The target was a PqqD family protein from Deinococcus, and the binder was an antibody Fv. The binding site combined a set of strands, one offering its backbone for pairing, with a neighboring helical surface where nonpolar side chains lay among charged ones.

Target sequence: MTRRCLRGASIVCGMDTKMIWTTTPEVMATELPDAVVILDEGGEMYQLSGVARAIWLALPADLETLTATVTAQFEVGVQAAQADISAFLSEMTQKGLLTQSG

Starting Fv: VH: QVQLVQSGAEVKKPGASVKVSCKASGYTFTNYGISWVRQAPGQGIEWMGWINPLNGDTNYAQKVQGRVTMTTDRSTSTAYMDLRSLRSDDTAVYYCARDGTVSPFLIHLSSGMDVWGQGTTVTVSS VL: DVVMTQSPLSLPVTLGQPASISCRSSQSINPTESGSLLNWFQQRPGQSPRRLIYKFSERASGVPDRFSGSGSGTDFTLKISRVEAEDVGFYYCMQLSISSSTFGGGTKVEIK

Predicted starting complex, target first:
């Protein structure tokens, strides 16, 4: 069976509703008041803030949980929250900072 | 080749302003932050601030907060540092440096200050 | 802000001999504890600074292997295993964190 979901909003479209996003096992993170600092397996250091920080701190999670997290903390509707979540998950997966399990 | 080329030397009187430019080439301008530092004659290096060209966010050193404005122009791949209310102790060589990969959700901190401009001498004297 | 203290301020060295530059921070520098990193820069006479070492001990591209960085916590060292004439100039450590960057006061390396 072929999964038919184009890049862009593809994380939301056609994905298993039980899809769990998790941080990559060797990633280490430091929670600060206004940011998360991530150290990846290769020793590279990244900073997340705002919505990105909130999503990261809610992991491991499915899309439903992430949407609830963002809408509870930020004045955004469900569509805007899911757009931010989809973009975040795509970028972080591309950088090897997240994995998904199913 | 990745390059940062700065505007020429400036001589100013106290109370004036200076705007130094930093033109980037050889890379995607909005993918990297730009830091500004300065070095007074015979002294060490002082960080002045940073700008994210992707979203315009800035972070300024406390010492120059309120007197400095950092901007960018994507169409010319140029960063600017505007320092106002100049004093004689602002006399220095000012450098721009490429500082951290930026994206919509991340700042890559460990990739910073890998490429430097040639420096711009600013002299403030009466 | 983190204060970075370098020693010595001036380091005359003999060609071919090792050199060692110390950098001490007022707070621990640790990526997983405080979200901070330590870099080293070289500034040759009349030139812009260039990055030598990043992430405590990683040599930047094009930096000879005679340069090495080490240390942890609050104490860091840049070593030059065999000083060459082209190594004359100033060396700076720099602390990097999410809110600021802070340079040490510099160490002048010169050939005696």
């Amino acid at each position: 069976m072929t999964r038919r979901c184009l890049r862009g909003a593809s994380i939301v479209c056609g994905m298993d509703t039980k899809m769990i996003w998790t941080t990559t096992p060797e990633v280490m993170a430091t929670e600060l008041p206004d940011a998360v600092v991530i150290l990846d397996e290769g020793g590279e250091m990244y900073q997340l803030s705002g919505v990105a920080r909130a999503i990261w701190l809610a992991l491991p999670a499915d899309l439903e949980t992430l949407t609830a997290t963002v809408t509870a903390q930020f004045e955004v509707g469900v569509q805007a929250a899911q757009a931010d979540i989809s973009a975040f998950l795509s970028e972080m997966t591309q950088k090897g900072l997240l994995t998904q399990s199913g | 080749q990745v390059q940062l080329v700065q505007s020429g030397a400036e001589v100013k009187k106290p109370g004036a302003s200076v705007k130094v430019s930093c033109k980037a080439s050889g890379y995607t301008f909005t993918n990297y932050g730009i830091s500004w530092v300065r070095q007074a004659p015979g002294q060490g290096i002082e960080w002045m601030g940073w700008i994210n060209p992707l979203n315009g966010d800035t972070n300024y050193a406390q010492k120059v907060q309120g007197r400095v404005t950092m901007t960018t122009d994507r169409s010319t791949s140029t960063a600017y540092m505007d320092l106002r209310s100049l004093r004689s102790d602002d006399t220095a060589v000012y450098y721009c440096a490429r500082d951290g990969t930026v994206s919509p959700f991340l700042i890559h901190l460990s990739s910073g200050m890998d490429v430097w401009g040639q420096g711009t001498t600013v002299t403030v004297s009466s | 802000d983190v204060v970075m203290t370098q020693s010595p301020l001036s380091l005359p060295v003999t060609l071919g001999q090792p050199a060692s530059i110390s950098c001490r921070s007022s707070q621990s520098i640790n990526p997983t504890e405080s979200g901070s990193l330590l870099n080293w820069f070289q500034q040759r006479p009349g030139q812009s600074p260039r990055r030598l070492i990043y992430k405590f001990s990683e040599r930047a591209s094009g930096v000879p292997d005679r340069f090495s960085g080490s240390g942890s916590g609050t104490d860091f060292t840049l070593k030059i295993s065999r000083v060459e004439a082209e190594d004359v100039g100033f060396y700076y450590c720099m602390q990097l964190s999410i809110s600021s960057s802070t340079f040490g006061g510099g160490t002048k390396v010169e050939i005696k």

Nothing was measured at the bench; every structure and every change in binding was a model's prediction. Residues are numbered sequentially along each chain, not by an antibody convention.

At the start, CDR-H3 reached across both parts of the site. Heavy-chain Phe105 and Leu106 lay against the helices, while heavy-chain Ile107 and Leu109 made backbone hydrogen bonds with target Gln47 and Met45. The light-chain loops covered the nearby strands. Each variant was made from, and compared with, the best design so far, called the parent sequence.

Let's talk first about heavy-chain Phe105Glu, which replaced a ring resting on target Ala52, Ala87 and Phe88. It was predicted to hurt binding severely. No reliable pose emerged, but putting a charge on this nonpolar patch was probably costly.

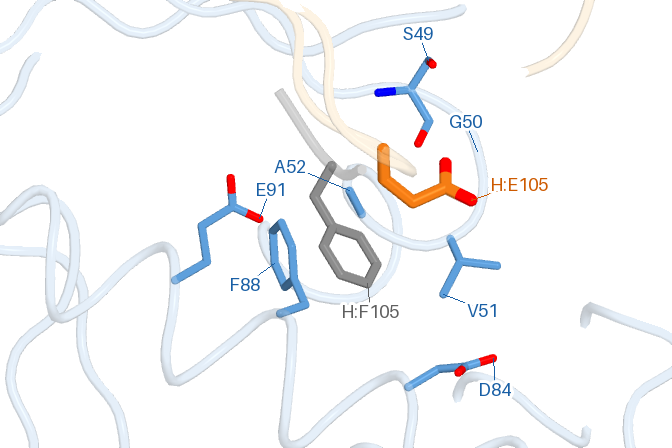
Heavy-chain Phe105Glu is shown near target Ala52, Asp84 and Phe88, with the old side chain gray, the new one orange and target residues blue. Each close-up shows one of several predicted models, with close polar atoms joined by dashes; the text counts only contacts that most of the models share.

Heavy-chain Ser110Tyr changed a CDR-H3 serine that hydrogen-bonded to target Glu44 and the Met45 backbone. With tyrosine in place, the modelled binder appeared to underperform the parent sequence. Both bonds vanished, the ring only grazed target Met45, and light-chain Pro31 shifted from target Leu39 to Met45. Tyrosine was probably too long to put its hydroxyl where serine's had been.

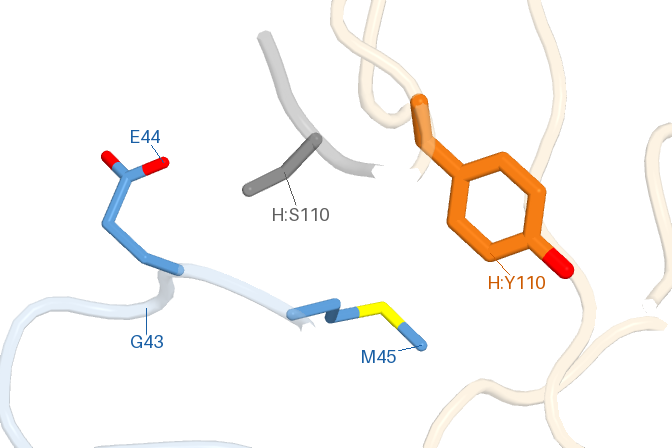
Heavy-chain Ser110Tyr is shown with target Gly43, Glu44 and Met45.

Next came heavy-chain His108Leu + Ser110Thr with light-chain Thr32Val. The histidine had touched target Tyr46 and, like the serine, hydrogen-bonded to Glu44; the CDR-L1 threonine lay on target Met28 and Leu39. The verdict was improved predicted binding, and this variant became the parent sequence. The leucine kept histidine's packing without its hydrogen bond. The new threonine bonded to target Glu44 and packed against Glu44 and Met45, while the valine retained target Met28 and a backbone bond to Thr30 but lost Leu39. Added nonpolar surface may have helped, though no substitution could be credited alone.

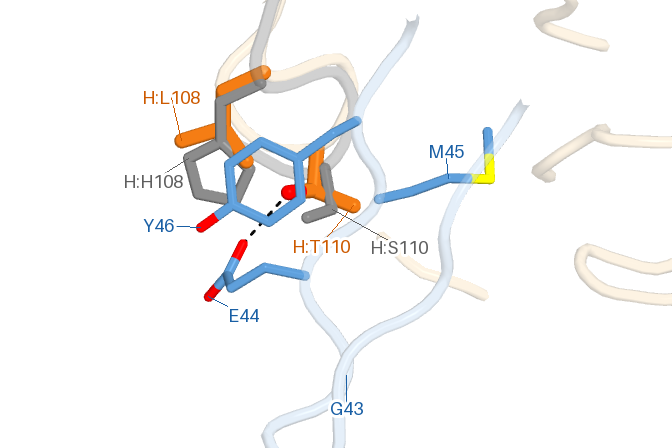
Heavy-chain His108Leu + Ser110Thr is shown with target Glu44, Met45 and Tyr46.

Consider heavy-chain Phe105Tyr + Leu108Pro. The phenylalanine now touched target Asp84 and Glu91 as well as its nonpolar patch, and the leucine lay on target Glu44 and Tyr46. The pair was predicted to hurt binding greatly, and no dependable pose was found. The hydroxyl may have suited the patch poorly, or proline may have distorted the backbone between the strand-pairing residues.

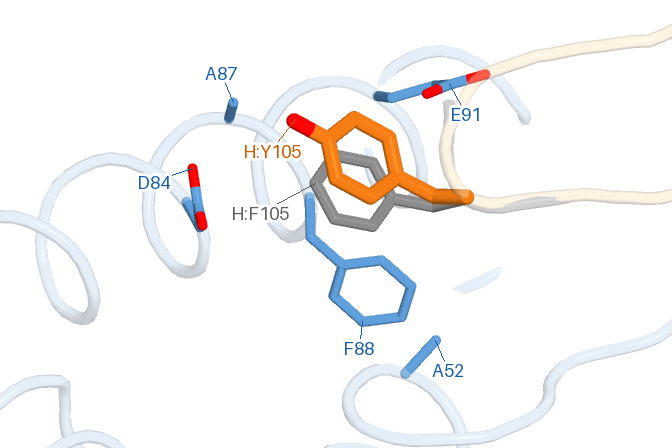
Heavy-chain Phe105Tyr is shown with target Ala52, Asp84, Ala87, Phe88 and Glu91.

Heavy-chain Thr101Glu altered a CDR-H3 residue with no lasting target contact. With glutamate in place, the binder was predicted to outbind the parent sequence, and the substitution was kept. The glutamate made no stable contact either, but heavy-chain Thr110 gained a bond to the target Met45 backbone, and heavy-chain Phe105 lost touch with target Glu91. An indirect effect on loop shape was possible; the contacts did not settle the cause.

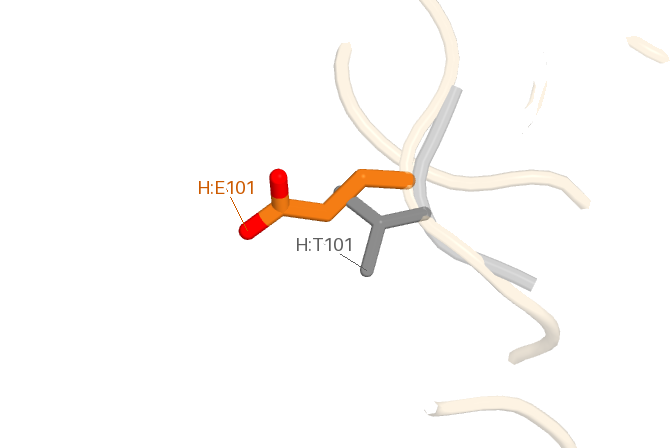
Heavy-chain Thr101Glu is shown with no target residue close enough to draw.

Heavy-chain Phe105His + Leu106Ile + Thr110Asp changed the ring on the helical patch, the threonine bonded to target Glu44 and Met45, and a leucine nestled among target Tyr46, Leu48, Glu91, Met92 and Lys95. The computed verdict was sharply reduced binding. Histidine bonded to target Asp84 but lost Ala52, isoleucine kept leucine's partners, and aspartate sat beside target Glu44 without threonine's hydrogen bonds. Repulsion between the acids and a more polar ring were both plausible causes.

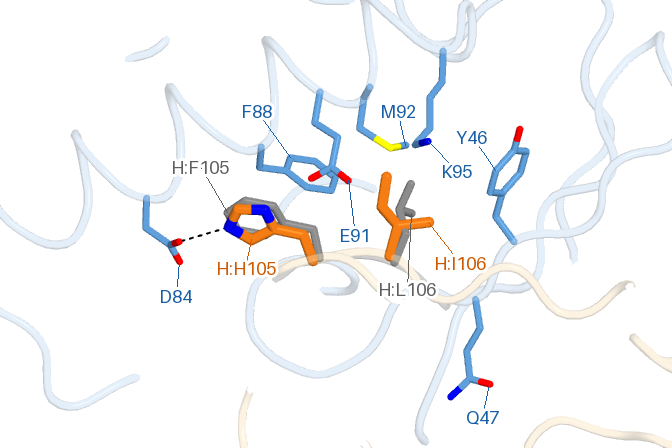
Heavy-chain Phe105His + Leu106Ile is shown with target Tyr46, Asp84, Phe88 and Met92.

Let's turn to light-chain Pro31Leu in CDR-L1, where proline by then only brushed target Thr30, Val37 and Met45. It was predicted to hurt binding. Leucine packed against target Leu39 and Met45, so the contacts did not explain the loss. Proline's rigidity may have been worth more than the added packing.

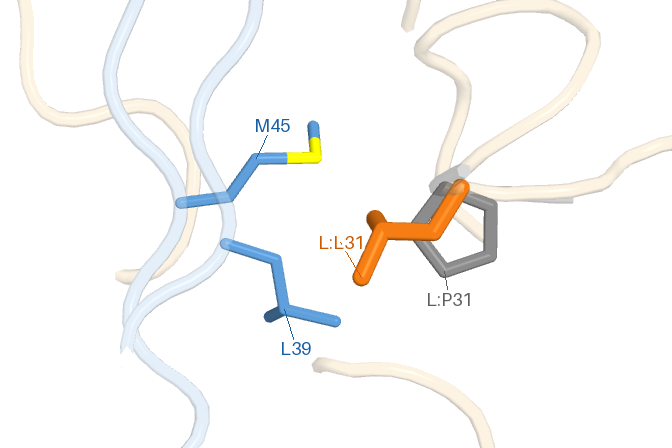
Light-chain Pro31Leu is shown with target Leu39 and Met45.

Heavy-chain Leu106Met + Ile107His + Thr110Trp replaced the leucine between target Tyr46 and Met92, the isoleucine lying on target Gln47, and the threonine at target Glu44 and Met45. With these in place, the modelled binder fell far short of the parent sequence. Methionine kept leucine's partners, while histidine held the backbone bond to target Gln47 but lost the packing. Tryptophan retained target Glu44 and gave up Met45, and heavy-chain Phe105 left target Ala52. Bulky rings along the strand may have unseated the loop.

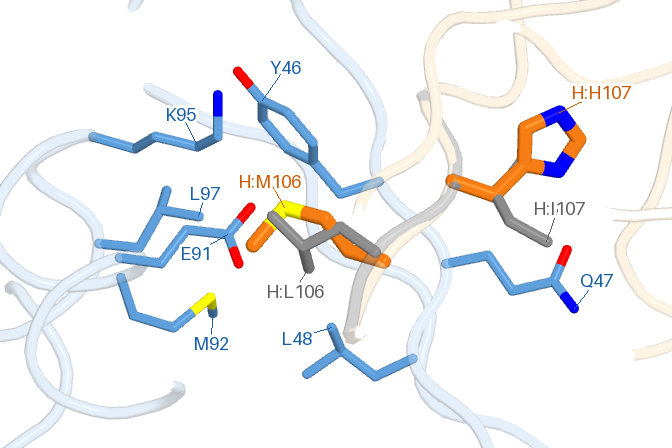
Heavy-chain Leu106Met + Ile107His is shown with target Tyr46, Gln47, Leu48 and Met92.

Another variant joined heavy-chain Leu106Met + Leu109Ile to light-chain Lys55Arg. The first leucine bridged strand and helix, the second lay on target Met45 and Gln47, and the CDR-L2 lysine formed a salt bridge with target Glu44. The verdict was reduced predicted binding. Methionine again preserved the contacts, and arginine kept the salt bridge while adding a bond to the target Gly43 backbone. Isoleucine held target Met45 but lost Gln47. Its branching near the backbone may have fitted less well, although its effect was not isolated.

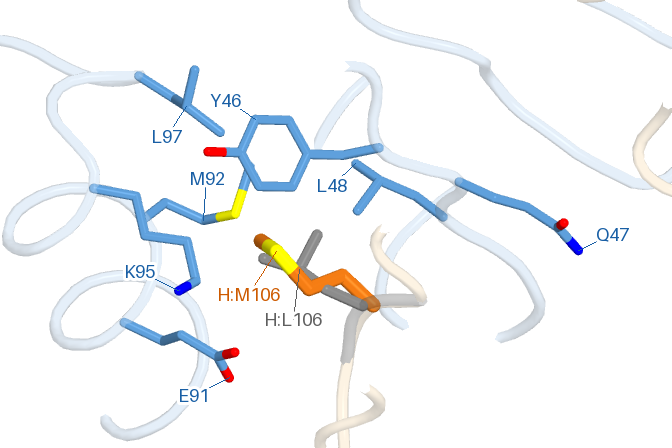
Heavy-chain Leu106Met is shown with target Tyr46, Leu48, Glu91, Met92 and Lys95.

Now take heavy-chain Phe105Arg with light-chain Ser34Ala + Gly35Phe. The original ring covered the helical patch; in CDR-L1, the serine had no stable contact and the glycine skimmed target Val37 and Met45. This combination was predicted to hurt binding badly. Arginine formed a salt bridge with target Glu91 but lost Ala52 and Asp84. The new phenylalanine reached target Thr30 and Val37, and alanine stayed unengaged. Elsewhere, packing on target Met92 and Gln47 diminished and a bond to Thr30 disappeared, suggesting that the new contacts came at the expense of the overall fit.

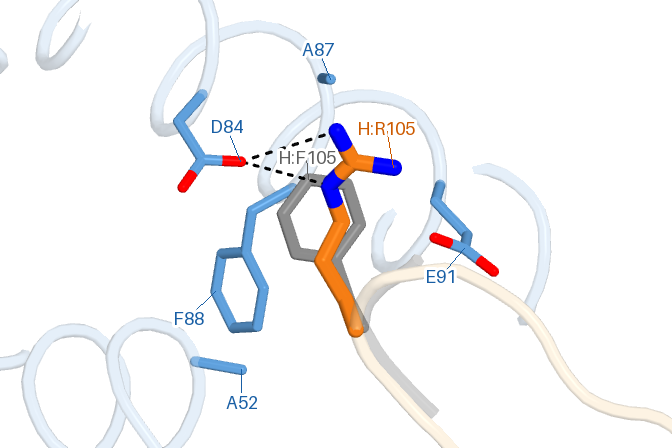
Heavy-chain Phe105Arg is shown with target Ala52, Ala87, Phe88 and Glu91.

Heavy-chain Phe105Asp changed only the ring on target Ala52, Asp84, Ala87 and Phe88. With aspartate in place, predicted binding dropped far below that of the parent sequence. The residue traded that patch for packing and a backbone bond with target Ser49, and heavy-chain Leu106 lost target Glu91 and Lys95. A short acid apparently could not replace a broad nonpolar face, particularly near the target's own acids.

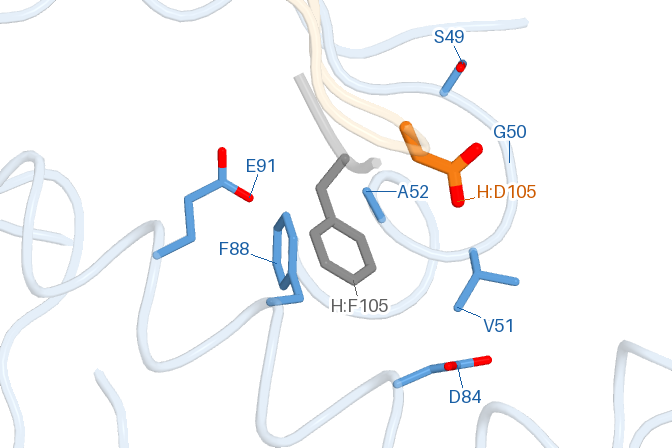
Heavy-chain Phe105Asp is shown with target Ser49, Ala52, Asp84 and Phe88.

Light-chain Gly35Val + Leu37Thr changed the glycine that skimmed target Val37 and Met45, along with a CDR-L1 leucine resting on target Met45. The computed verdict was improved binding, and both substitutions entered the parent sequence. Valine settled on target Thr30 and Val37, while threonine scarcely reached target Met45. Heavy-chain Ser111 gained a bond to target Glu44, and light-chain Lys55 added a bond to the target Gly42 backbone and contact with Gly43. Adding bulk at one spot while trimming another may have seated the loops better.

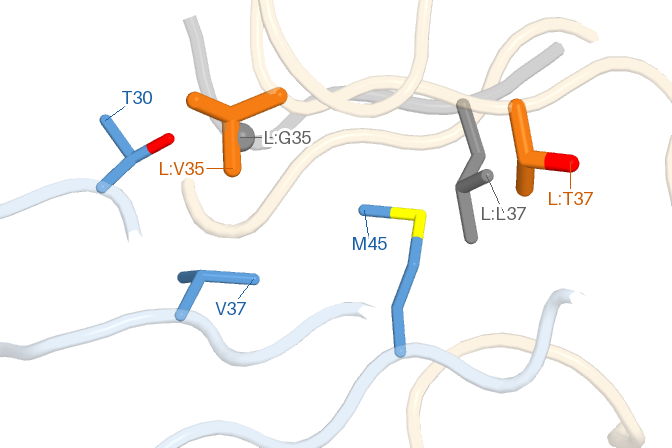
Light-chain Gly35Val + Leu37Thr is shown with target Thr30, Val37 and Met45.

Let's look at heavy-chain Phe105Leu with light-chain Val35Ile + Lys55Met. These replaced the ring on the helical patch, the valine on target Thr30 and Val37, and the lysine bonded to target Gly42 and Glu44. They were predicted to hurt binding severely. Leucine touched only target Phe88, and isoleucine added target Leu32 as light-chain Ile98 lost it. Methionine lay on target Leu39 and Gly43 without lysine's polar bonds. The uncovered patch and the missing salt bridge could each have contributed.

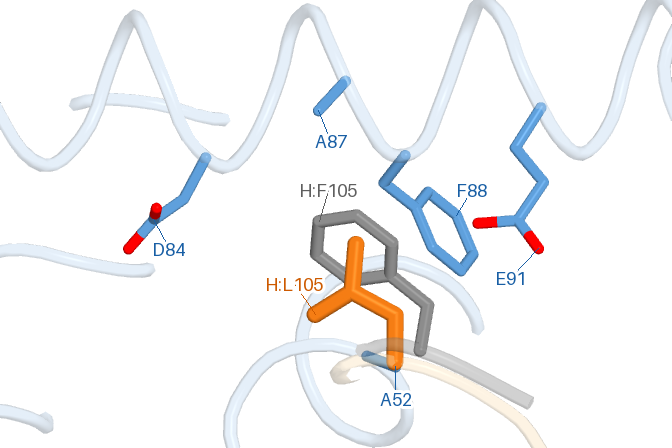
Heavy-chain Phe105Leu is shown with target Ala52, Asp84, Ala87 and Phe88.

Heavy-chain Thr110Asn exchanged the threonine bonded to target Glu44 and the Met45 backbone. With asparagine in place, the modelled binder appeared roughly to match the parent sequence, which was retained. Asparagine kept the packing and bonded to the backbone of target Gly43 and Met45. One compact, neutral, polar side chain seemed able to stand in for another.

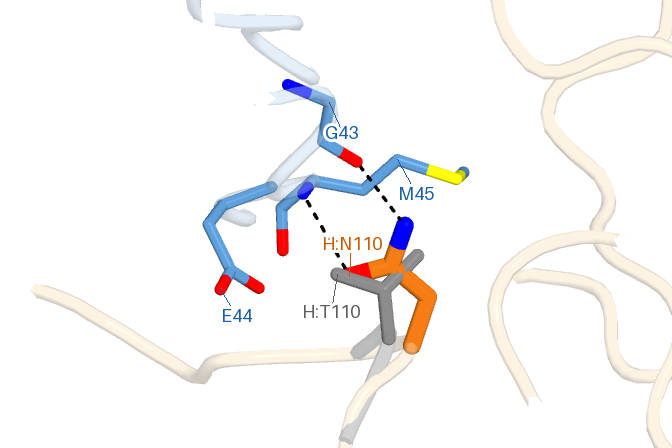
Heavy-chain Thr110Asn is shown with target Gly43, Glu44 and Met45.

Heavy-chain Ser103Tyr replaced a CDR-H3 serine hydrogen-bonded to target Glu91. The verdict was weaker predicted binding. Tyrosine leaned on target Glu91 and Lys95 without that bond, and heavy-chain Ile107 lost its packing against target Gln47. The added surface probably did not repay those losses.

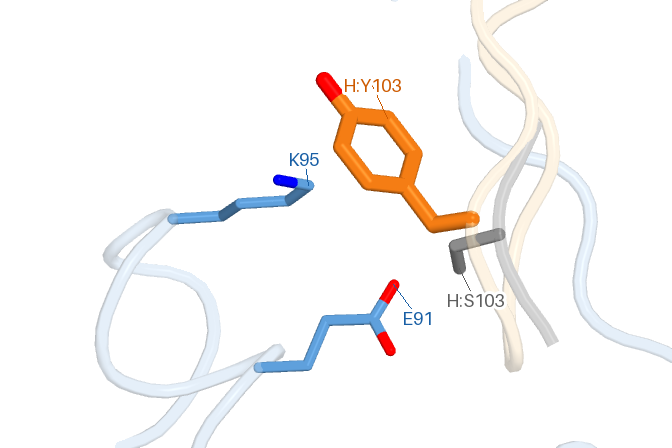
Heavy-chain Ser103Tyr is shown with target Glu91 and Lys95.

Consider next heavy-chain Phe105Glu + Thr110Ala, which removed the ring on the helical patch and the hydroxyl beside target Glu44 and Met45. The pair was predicted to hurt binding greatly and gave no trustworthy pose. The glutamate had done likewise alone, so alanine's effect could not be judged.

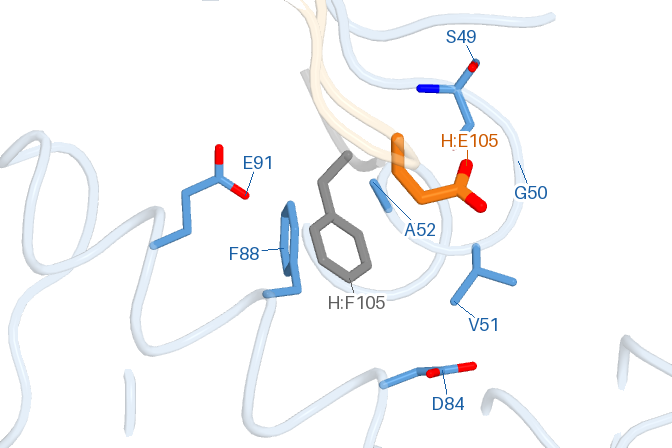
Heavy-chain Phe105Glu is shown with target Ala52, Asp84, Phe88 and Glu91.

Heavy-chain Leu106His + Leu108Tyr changed the leucines flanking target Tyr46, the first also reaching target Leu48 and Met92. With both in place, the binder was predicted to underperform the parent sequence. Histidine bonded to target Glu91 but lost Leu48 and Met92. Tyrosine bonded to target Glu44 as heavy-chain Ser111 let go of it, and heavy-chain Thr110 lost its packing on target Met45. The new hydrogen bonds seemed a poor exchange for nonpolar contact.

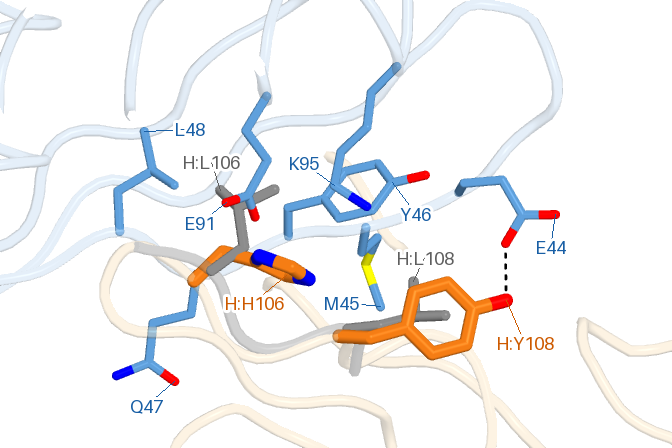
Heavy-chain Leu106His + Leu108Tyr is shown with target Glu44, Tyr46, Leu48 and Glu91.

The best design overall carried heavy-chain Thr101Glu + His108Leu + Ser110Thr and light-chain Thr32Val + Gly35Val + Leu37Thr. It was predicted to bind far better than the starting Fv, with a confidently modelled interface.

Final Fv: VH: QVQLVQSGAEVKKPGASVKVSCKASGYTFTNYGISWVRQAPGQGIEWMGWINPLNGDTNYAQKVQGRVTMTTDRSTSTAYMDLRSLRSDDTAVYYCARDGEVSPFLILLTSGMDVWGQGTTVTVSS VL: DVVMTQSPLSLPVTLGQPASISCRSSQSINPVESVSTLNWFQQRPGQSPRRLIYKFSERASGVPDRFSGSGSGTDFTLKISRVEAEDVGFYYCMQLSISSSTFGGGTKVEIK

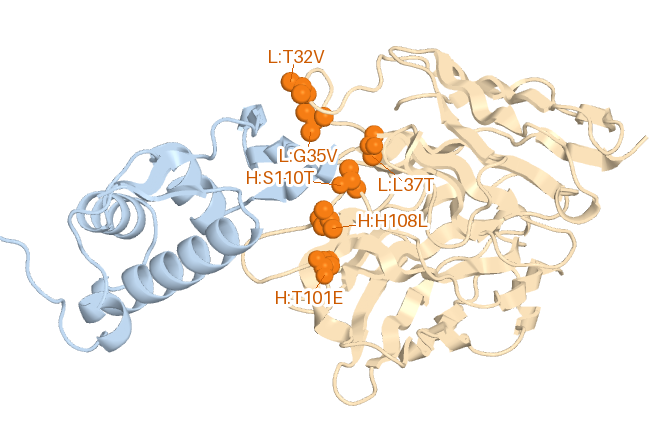
The final complex is shown with the target pale blue, the binder pale orange and the side chains that differ from the start as orange spheres.

The predictions favored a binder that anchored CDR-H3 on the helices and paired it with the target strand at Met45 and Gln47. Heavy-chain position 105 was best served by phenylalanine: acids there were very costly on their own, and every combination that replaced it also fared far worse. Heavy-chain Leu106, Ile107, Leu108 and Leu109 supplied aliphatic packing, though they were varied only in combinations. Small, neutral, polar residues suited the flanks, with serine at heavy-chain 103 facing target Glu91, and threonine or asparagine at heavy-chain 110 beside target Glu44. Glutamate at heavy-chain 101 was favored without any steady contact.

On the light chain, the favored arrangement kept Pro31, placed valines at 32 and 35 against the strands alongside the smaller Thr37, and retained Lys55 opposite target Glu44. The predictions argued against charge on the helical patch, large rings at the small hydrogen-bonding positions and, less certainly, an acid next to target Glu44 or polar replacements for the CDR-H3 leucines.